Student: How does a binder grip a mostly nonpolar stretch of loop and helix that has charged residues around it? That is the problem at this site on the Coenzyme Q-binding protein COQ10 START domain-containing protein from Actinomycetota.

The target sequence is: MPDSAVESEIIAATPEHCFAVAADVEHYPEWAHDVKEVTIRERDAQSRPVLVDYRVAALGRSTSYSLKYDYSKAPQSISWHLAEGDIERAIDGEYRFESSGDATKVTYLLSIELVVPIPGFIKRRAEGRILHTLKELKVRCES

The starting minibinder, of 94 residues, is: MLSEKEREEKLEKEIREMIEALDKFSERIKKNPNEKELRKFIIVQTAAFYLLLQEYSVEEIKAQMKKTVKNPNMEIFELLLKLALKEKEERAKR

Predicted structure:
């Protein structure tokens, strides 16, 4: 029912560093090419972003959505779900960080449900974005 | 990269996927009419044509539509393609 994808990369950085980069959402526009604007609406008691507005340029058009973040499994995992979106009914996502020798296995899970049917080639391009985003994270973490 | 035959087959597949999405949406909207969902669907399908226009000419798209799309879907797709062309023209001005 929802469209979902799971991808993994081995990143030559510590799990702590990968977590820090992934949690630093306000700097995503510096390295995640699809992310154009990030606005943190709410933070928790530890000043971690918990309600975040995104504007992304995907599929030739800008779309906006808000994500609510869950740090209950930090620092091994960061997860999020849709708070509000232009065309999305649901977004559920997660980064997992597992030690792998001197490196980290980072797993990116994403599930998206839209309010309307979409053509299959749009879905396939969205799935390709997940892999591209994870490769961009790898570059940022290793720089 | 892709031969002319492979390009034509890819475009046909993509147009058929747009037809499938339209058919699913039409079934839903008959059952539960919703103007907000209609506007969102128009946005998605217009974006689909916009992406096709990045790889194919208007003439290629129209030729494939003529082979693949039946009435009344043809009228709908012609309108959506016109909207996507307008968006492409507006972006070219930037």
């Amino acid at each position: 029912m929802p469209d979902s994808a799971v991808e993994s990369e081995i990143i030559a950085a510590t799990p702590e560093h990968c977590f820090a980069v992934a949690a630093d959402v306000e700097h995503y526009p510096e390295w995640a090419h699809d992310v154009k604007e990030v606005t943190i609406r709410e933070r928790d008691a530890q000043s971690r972003p918990v309600l975040v507005d995104y504007r992304v340029a995907a599929l030739g058009r800008s779309t906006s959505y808000s994500l609510k973040y869950d740090y209950s499994k930090a620092p091994q995992s960061i997860s999020w779900h849709l708070a509000e979106g232009d065309i999305e009914r649901a977004i559920d996502g997660e980064y997992r960080f597992e030690s792998s020798g001197d490196a980290t296995k980072v797993t990116y899970l994403l599930s998206i449900e839209l309010v309307v049917p979409i053509p299959g080639f749009i879905k396939r391009r969205a799935e390709g974005r997940i892999l591209h985003t994870l490769k961009e994270l790898k570059v940022r973490c290793e720089s | 990269m892709l031969s002319e035959k492979e390009r034509e087959e890819k475009l046909e597949k993509e147009i058929r996927e747009m037809i499938e999405a339209l058919d699913k949406f039409s079934e839903r909207i008959k059952k539960n009419p919703n103007e907000k969902e209609l506007r969102k669907f128009i946005i998605v399908q217009t974006a689909a044509f916009y992406l096709l226009l990045q790889e194919y000419s208007v003439e290629e798209i129209k030729a494939q539509m003529k082979k693949t799309v039946k009435n009344p879907n043809m009228e709908i797709f012609e309108l959506l393609l016109k909207l996507a062309l307008k968006e492409k023209e507006e972006r070219a001005k930037r």

Tutor: It has to fit the nonpolar surface while accommodating the charges. All structures and binding effects here are computed, and none has been checked by experiment.

Student: With the starting design as the reference, what's the predicted binding outcome of the binder substitution Lys13Gln?

Tutor: No meaningful shift. Lys13, on helix 1, sits near the target's Arg124, which is also positive. Glutamine removes that pairing and makes no lasting contact, so any repulsion is probably minor. The reference stays.

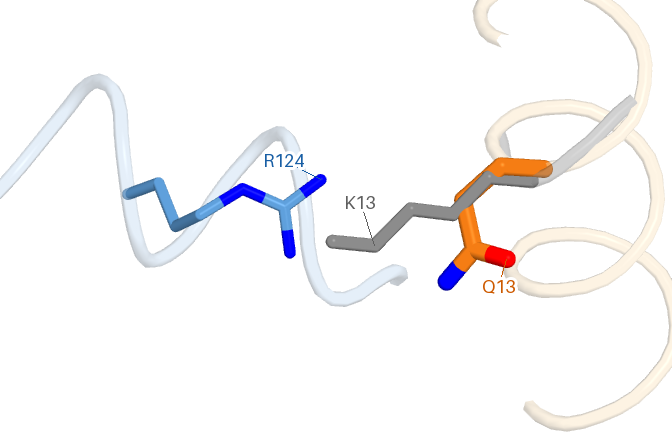
Lys13Gln beside target Arg124, with the old side chain gray, the new one orange and the target blue. Throughout, dashed lines are the polar contacts of just the one model drawn; a bond that most other predictions lack is treated as absent in the text.

Student: If the Ala21Gly variant were made, would it lose grip on the target?

Tutor: Yes, its grip is predicted to loosen greatly. Ala21, on helix 1, nestles against target Pro117, Ile118 and Pro119, and with glycine no reliable bound arrangement emerges. Losing the methyl group may both leave a gap and destabilize the helix. Alanine stays.

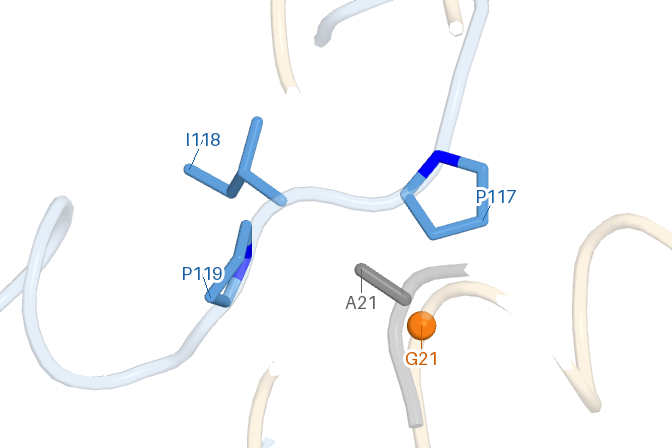
Ala21Gly with target Pro117, Ile118 and Pro119.

Student: Is binding increased, decreased or unchanged by Lys40Val?

Tutor: Increased, by prediction. Lys40, on helix 2, hydrogen-bonds to the backbone of target Asp86 and touches Val115. Valine gives up that bond but contacts target Ile87, Val115 and Val116, while binder Ile43 gains contact with target Arg61. A branched hydrocarbon seems to suit this greasy patch better. This variant becomes the reference.

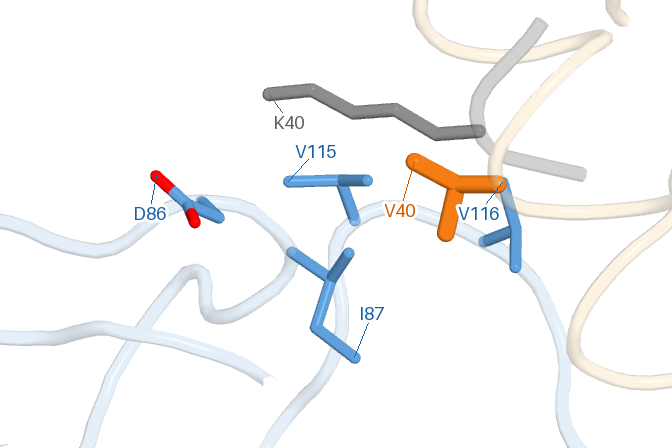
Lys40Val with target Asp86, Ile87, Val115 and Val116.

Student: Is Lys10Glu a stronger binder than that new reference, or a weaker one?

Tutor: Neither; it is expected to bind equivalently. Lys10, on helix 1, has no persistent target contact in this reference, and glutamate only grazes target Arg124, apparently too little for the opposite charges to help. Lysine stays.

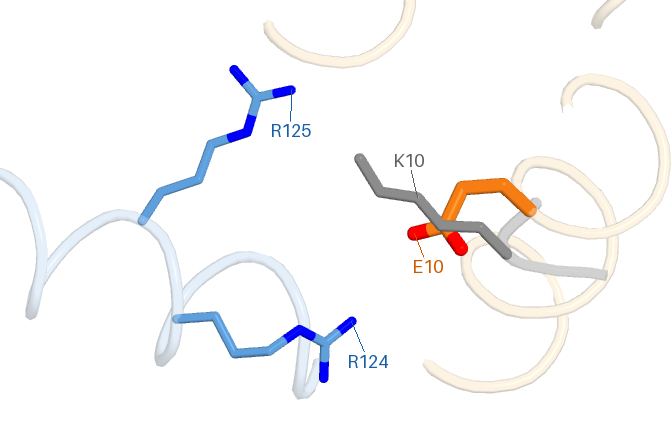
Lys10Glu with target Arg124 and Arg125.

Student: Does Arg28Tyr cost us anything in binding?

Tutor: No cost; modelled binding holds. Arg28, on helix 1, hydrogen-bonds to the backbone of target Val115 but lies near the target's positive Arg89. Tyrosine makes no stable contact, so the lost bond and the relieved repulsion may cancel. The reference is unchanged.

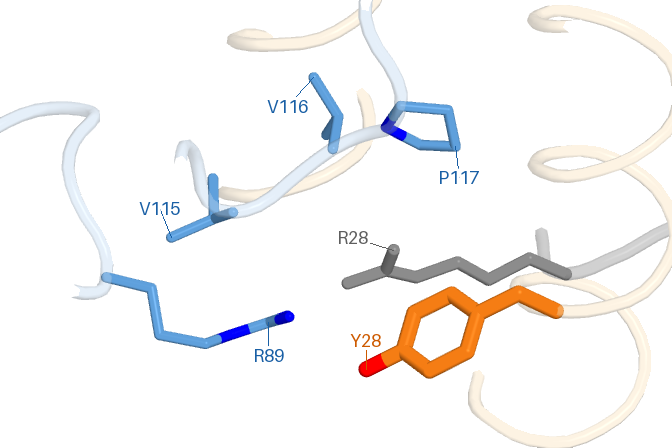
Arg28Tyr with target Arg89, Val115, Val116 and Pro117.

Student: Would you label Phe25Leu beneficial, detrimental or neutral?

Tutor: Neutral, in the prediction. Phe25, on helix 1, covers target Val116 and Pro117. Leucine reaches only Pro117, which binder Arg28 now touches too, perhaps compensating. Phenylalanine is kept.

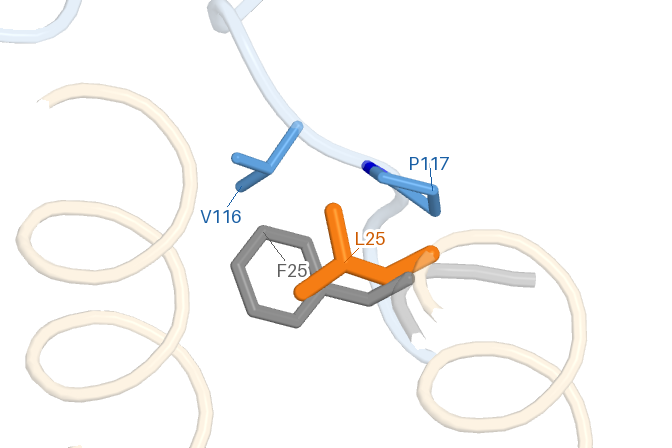
Phe25Leu with target Val116 and Pro117.

Student: What's the binding outcome of Met18Gln?

Tutor: No meaningful shift is predicted. On helix 1, both side chains lie against target Pro119 and Phe121. Glutamine is polar but similar in length, suggesting that reach matters more than greasiness here. Methionine remains.

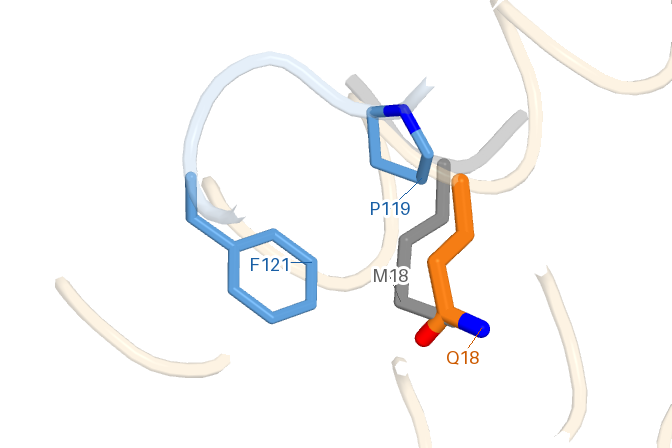
Met18Gln with target Pro119 and Phe121.

Student: Would a Glu14Gly variant lose its grip?

Tutor: No, its computed grip stays about the same. Glu14, on helix 1, rests on target Phe121, which glycine hardly reaches. That contact appears dispensable, but the substitution is not carried forward.

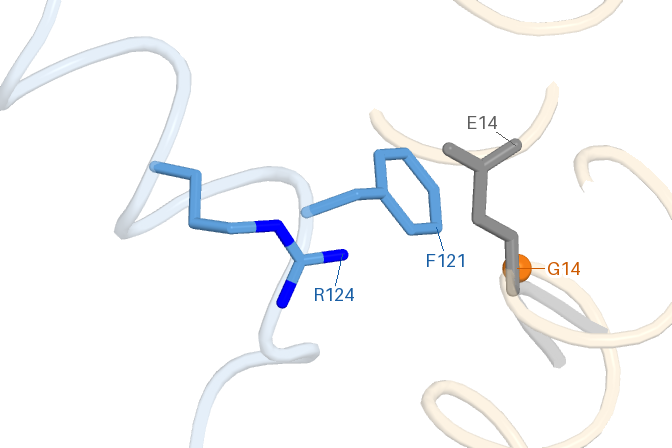
Glu14Gly with target Phe121 and Arg124.

Student: How would you classify binding after Glu17Phe: increased, decreased or unchanged?

Tutor: Sharply decreased, by prediction. Glu17, on helix 1, contacts target Pro119 and Gly120, hydrogen-bonds to the backbone of Phe121 and forms a salt bridge with Arg124. A carboxylate suits the start of a target helix, where backbone NH groups need partners. Phenylalanine can supply neither polar interaction, which may be why the variant has no convincing placement. Glutamate stays.

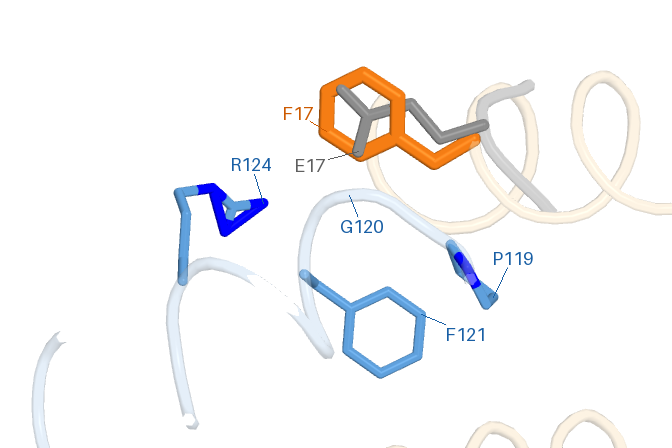
Glu17Phe with target Pro119, Gly120, Phe121 and Arg124.

Student: Which better describes Glu55Tyr, stronger than the reference or weaker?

Tutor: Neither; its modelled binding is equivalent. Glu55, on helix 2, only brushes target Arg125 in the reference, and tyrosine does likewise. Binder Leu51 gains contact with target Phe121 without evident benefit, so the reference stands.

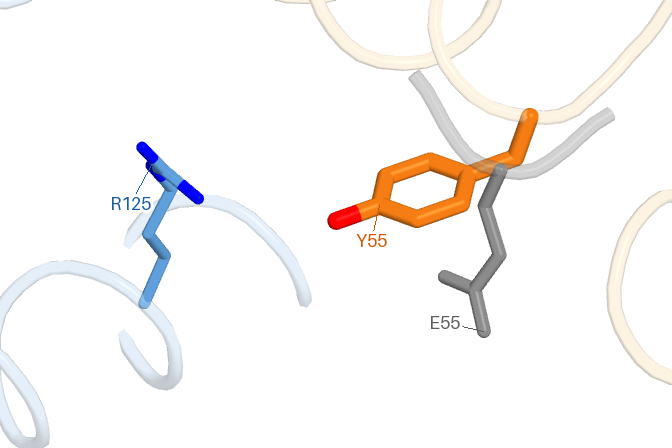
Glu55Tyr with target Arg125.

Student: Is there any binding cost to Glu17Asn?

Tutor: Yes, much of the predicted binding is lost. Asparagine can hydrogen-bond, but it is shorter than glutamate and uncharged, so it probably cannot engage both the target's Phe121 backbone and Arg124. No dependable complex emerges, and glutamate is kept.

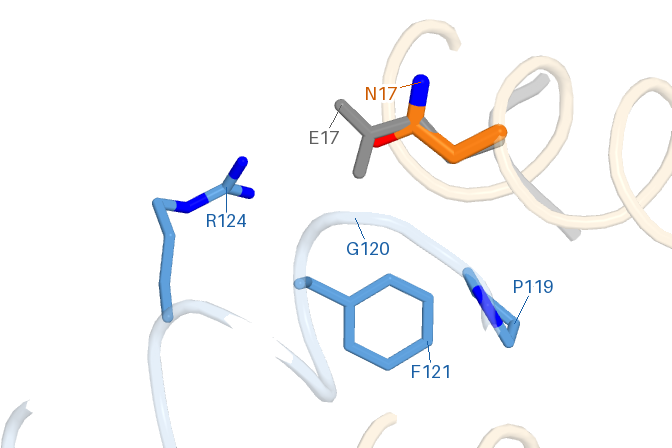
Glu17Asn with target Pro119, Gly120, Phe121 and Arg124.

Student: Choose one label for Glu17Pro: beneficial, detrimental or neutral.

Tutor: Strongly detrimental, in the prediction. The binder's position again becomes uncertain. Proline has no carboxylate for the target's Phe121 backbone or Arg124, and may also distort helix 1. The missing carboxylate is the simplest explanation common to all three replacements. Glu17 stays.

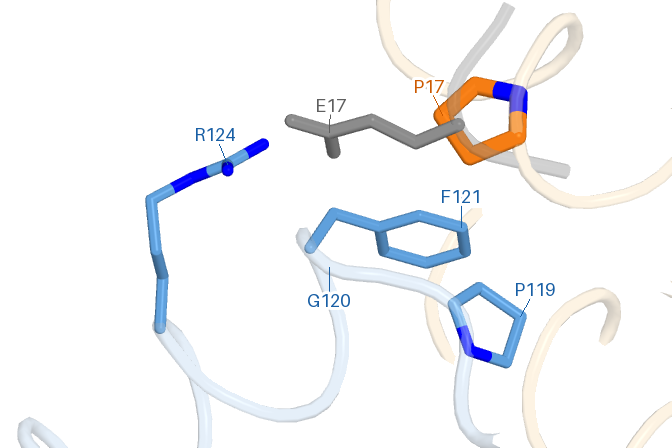
Glu17Pro with target Pro119, Gly120, Phe121 and Arg124.

Student: In the next round, what's the binding outcome of Ala47Tyr?

Tutor: A predicted improvement. In the reference, Ala47 on helix 2 touches only target Leu59. Tyrosine spreads across target Leu59, Gly60 and Ile122 and hydrogen-bonds to Arg125, while binder Leu51 gains contact with target Phe121. The ring plausibly fills spare nonpolar space and presents its hydroxyl to the charged rim. This variant, which retains Val40, becomes the reference.

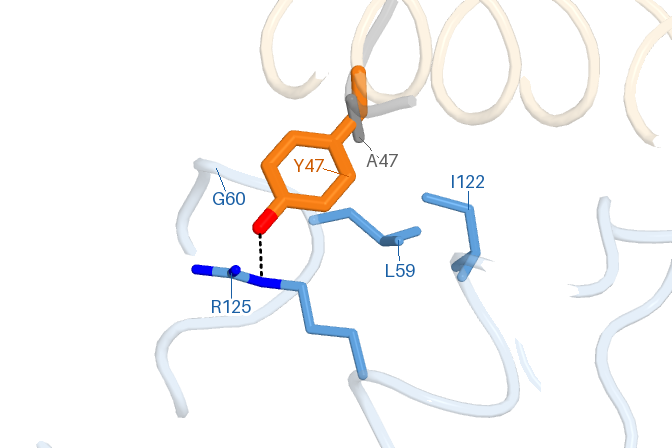
Ala47Tyr with target Leu59, Gly60, Ile122 and Arg125.

Student: If Tyr47Gly were made, would it lose grip?

Tutor: Yes, its grip is expected to loosen. Glycine just skims target Leu59 and gives up tyrosine's other contacts. Binder Val44 and Tyr50 gain contacts with target Val116 and Gly60, but binder Lys36, Ile43 and Leu51 lose theirs with target Asp86, Leu59 and Phe121, respectively. This supports the idea that the space needs filling. Tyrosine stays.

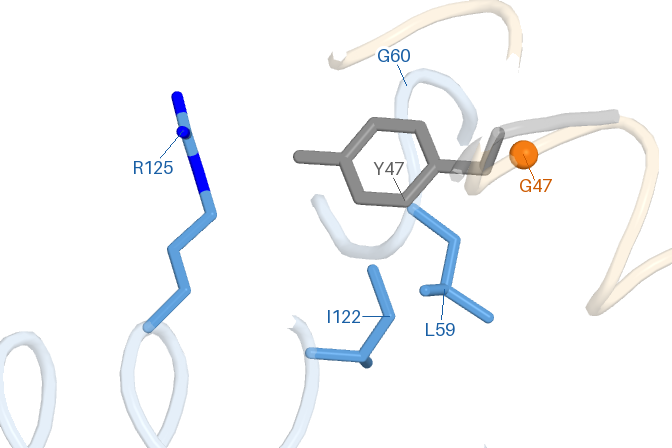
Tyr47Gly with target Leu59, Gly60, Ile122 and Arg125.

Student: Does Phe41Ile leave binding increased, decreased or unchanged?

Tutor: Greatly decreased, as modelled. Both side chains touch target Val116 from helix 2, but the binder shifts. Its Lys36 loses a hydrogen bond to the backbone of target Asp86, its Ile43 leaves target Leu59, and its Arg28 moves away from target Arg89. Meanwhile, target Arg125 gains a salt bridge with binder Glu14 and a like-charged neighbour in binder Lys10, and binder Leu51 meets target Ile122. These mixed changes don't explain so large a drop, though the ring may help seat the binder. Phenylalanine stays.

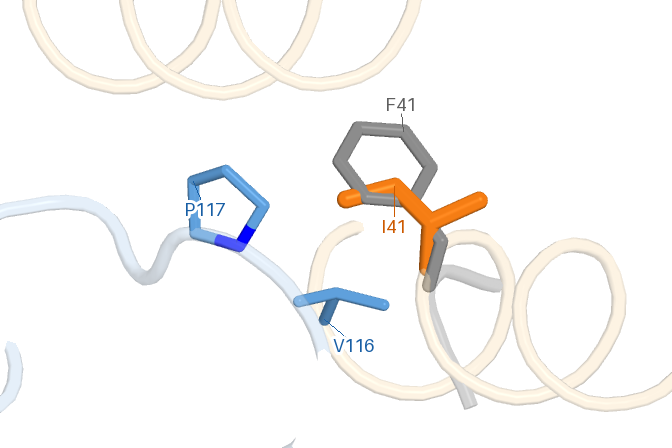
Phe41Ile with target Val116 and Pro117, the old binder superimposed on the new pose.

Student: Is Val44Lys a stronger binder than the reference, or a weaker one?

Tutor: A far weaker one, by prediction. Val44, on helix 2, sits against target Ile118, and the lysine variant finds no trustworthy docking arrangement. A long, charged side chain probably fits poorly in this nonpolar spot, where it would have to shed water. Valine stays.

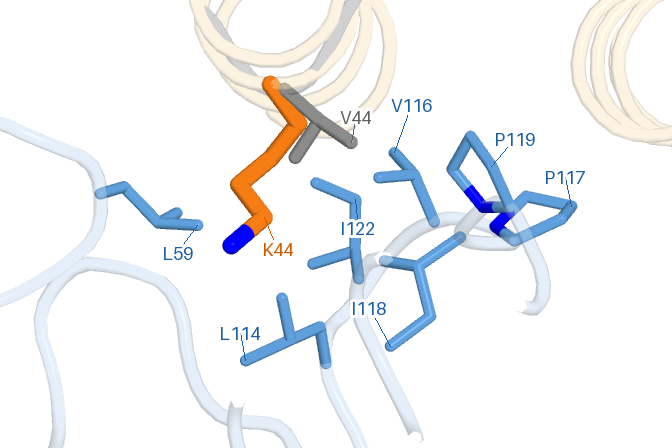
Val44Lys overlaid on the earlier design's pose, with target residues including Leu59, Val116, Ile118 and Ile122.

Student: Which design is best overall?

Tutor: The one carrying Lys40Val and Ala47Tyr. It is predicted to bind far better than the start, and its interface is modelled with confidence.

Its sequence is: MLSEKEREEKLEKEIREMIEALDKFSERIKKNPNEKELRVFIIVQTYAFYLLLQEYSVEEIKAQMKKTVKNPNMEIFELLLKLALKEKEERAKR

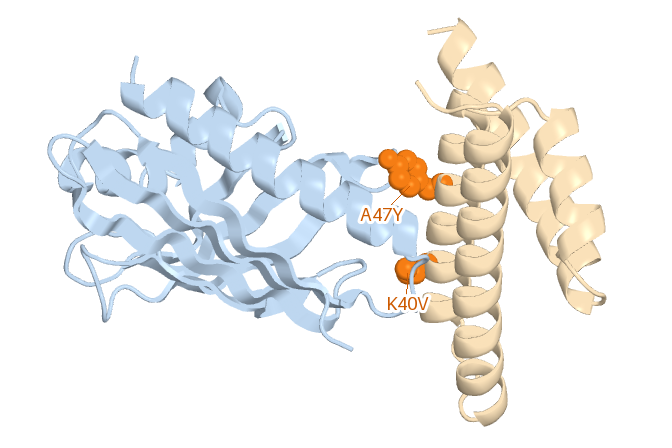
The whole final complex, with the target pale blue, the binder pale orange and the side chains from Lys40Val and Ala47Tyr as orange spheres.

Student: So what does this target want from a binder?

Tutor: The predictions favor close nonpolar packing along the target's Val115 to Ile122, supported by well-placed polar groups. On binder helix 1, that means glutamate at 17 for the target's Phe121 backbone and Arg124, and alanine at 21 against the target's prolines. On helix 2, they favor valine at 40, phenylalanine at 41 and a compact nonpolar residue such as valine at 44, plus tyrosine at 47 to reach target Leu59, Ile122 and Arg125.

The substitutions tried at binder positions 10, 13, 14, 18, 25, 28 and 55 make little computed difference, even those that remove a like-charge pairing. The predictions argue against losing the carboxylate at 17, and against glycine at 21 or 47, isoleucine at 41 and lysine at 44.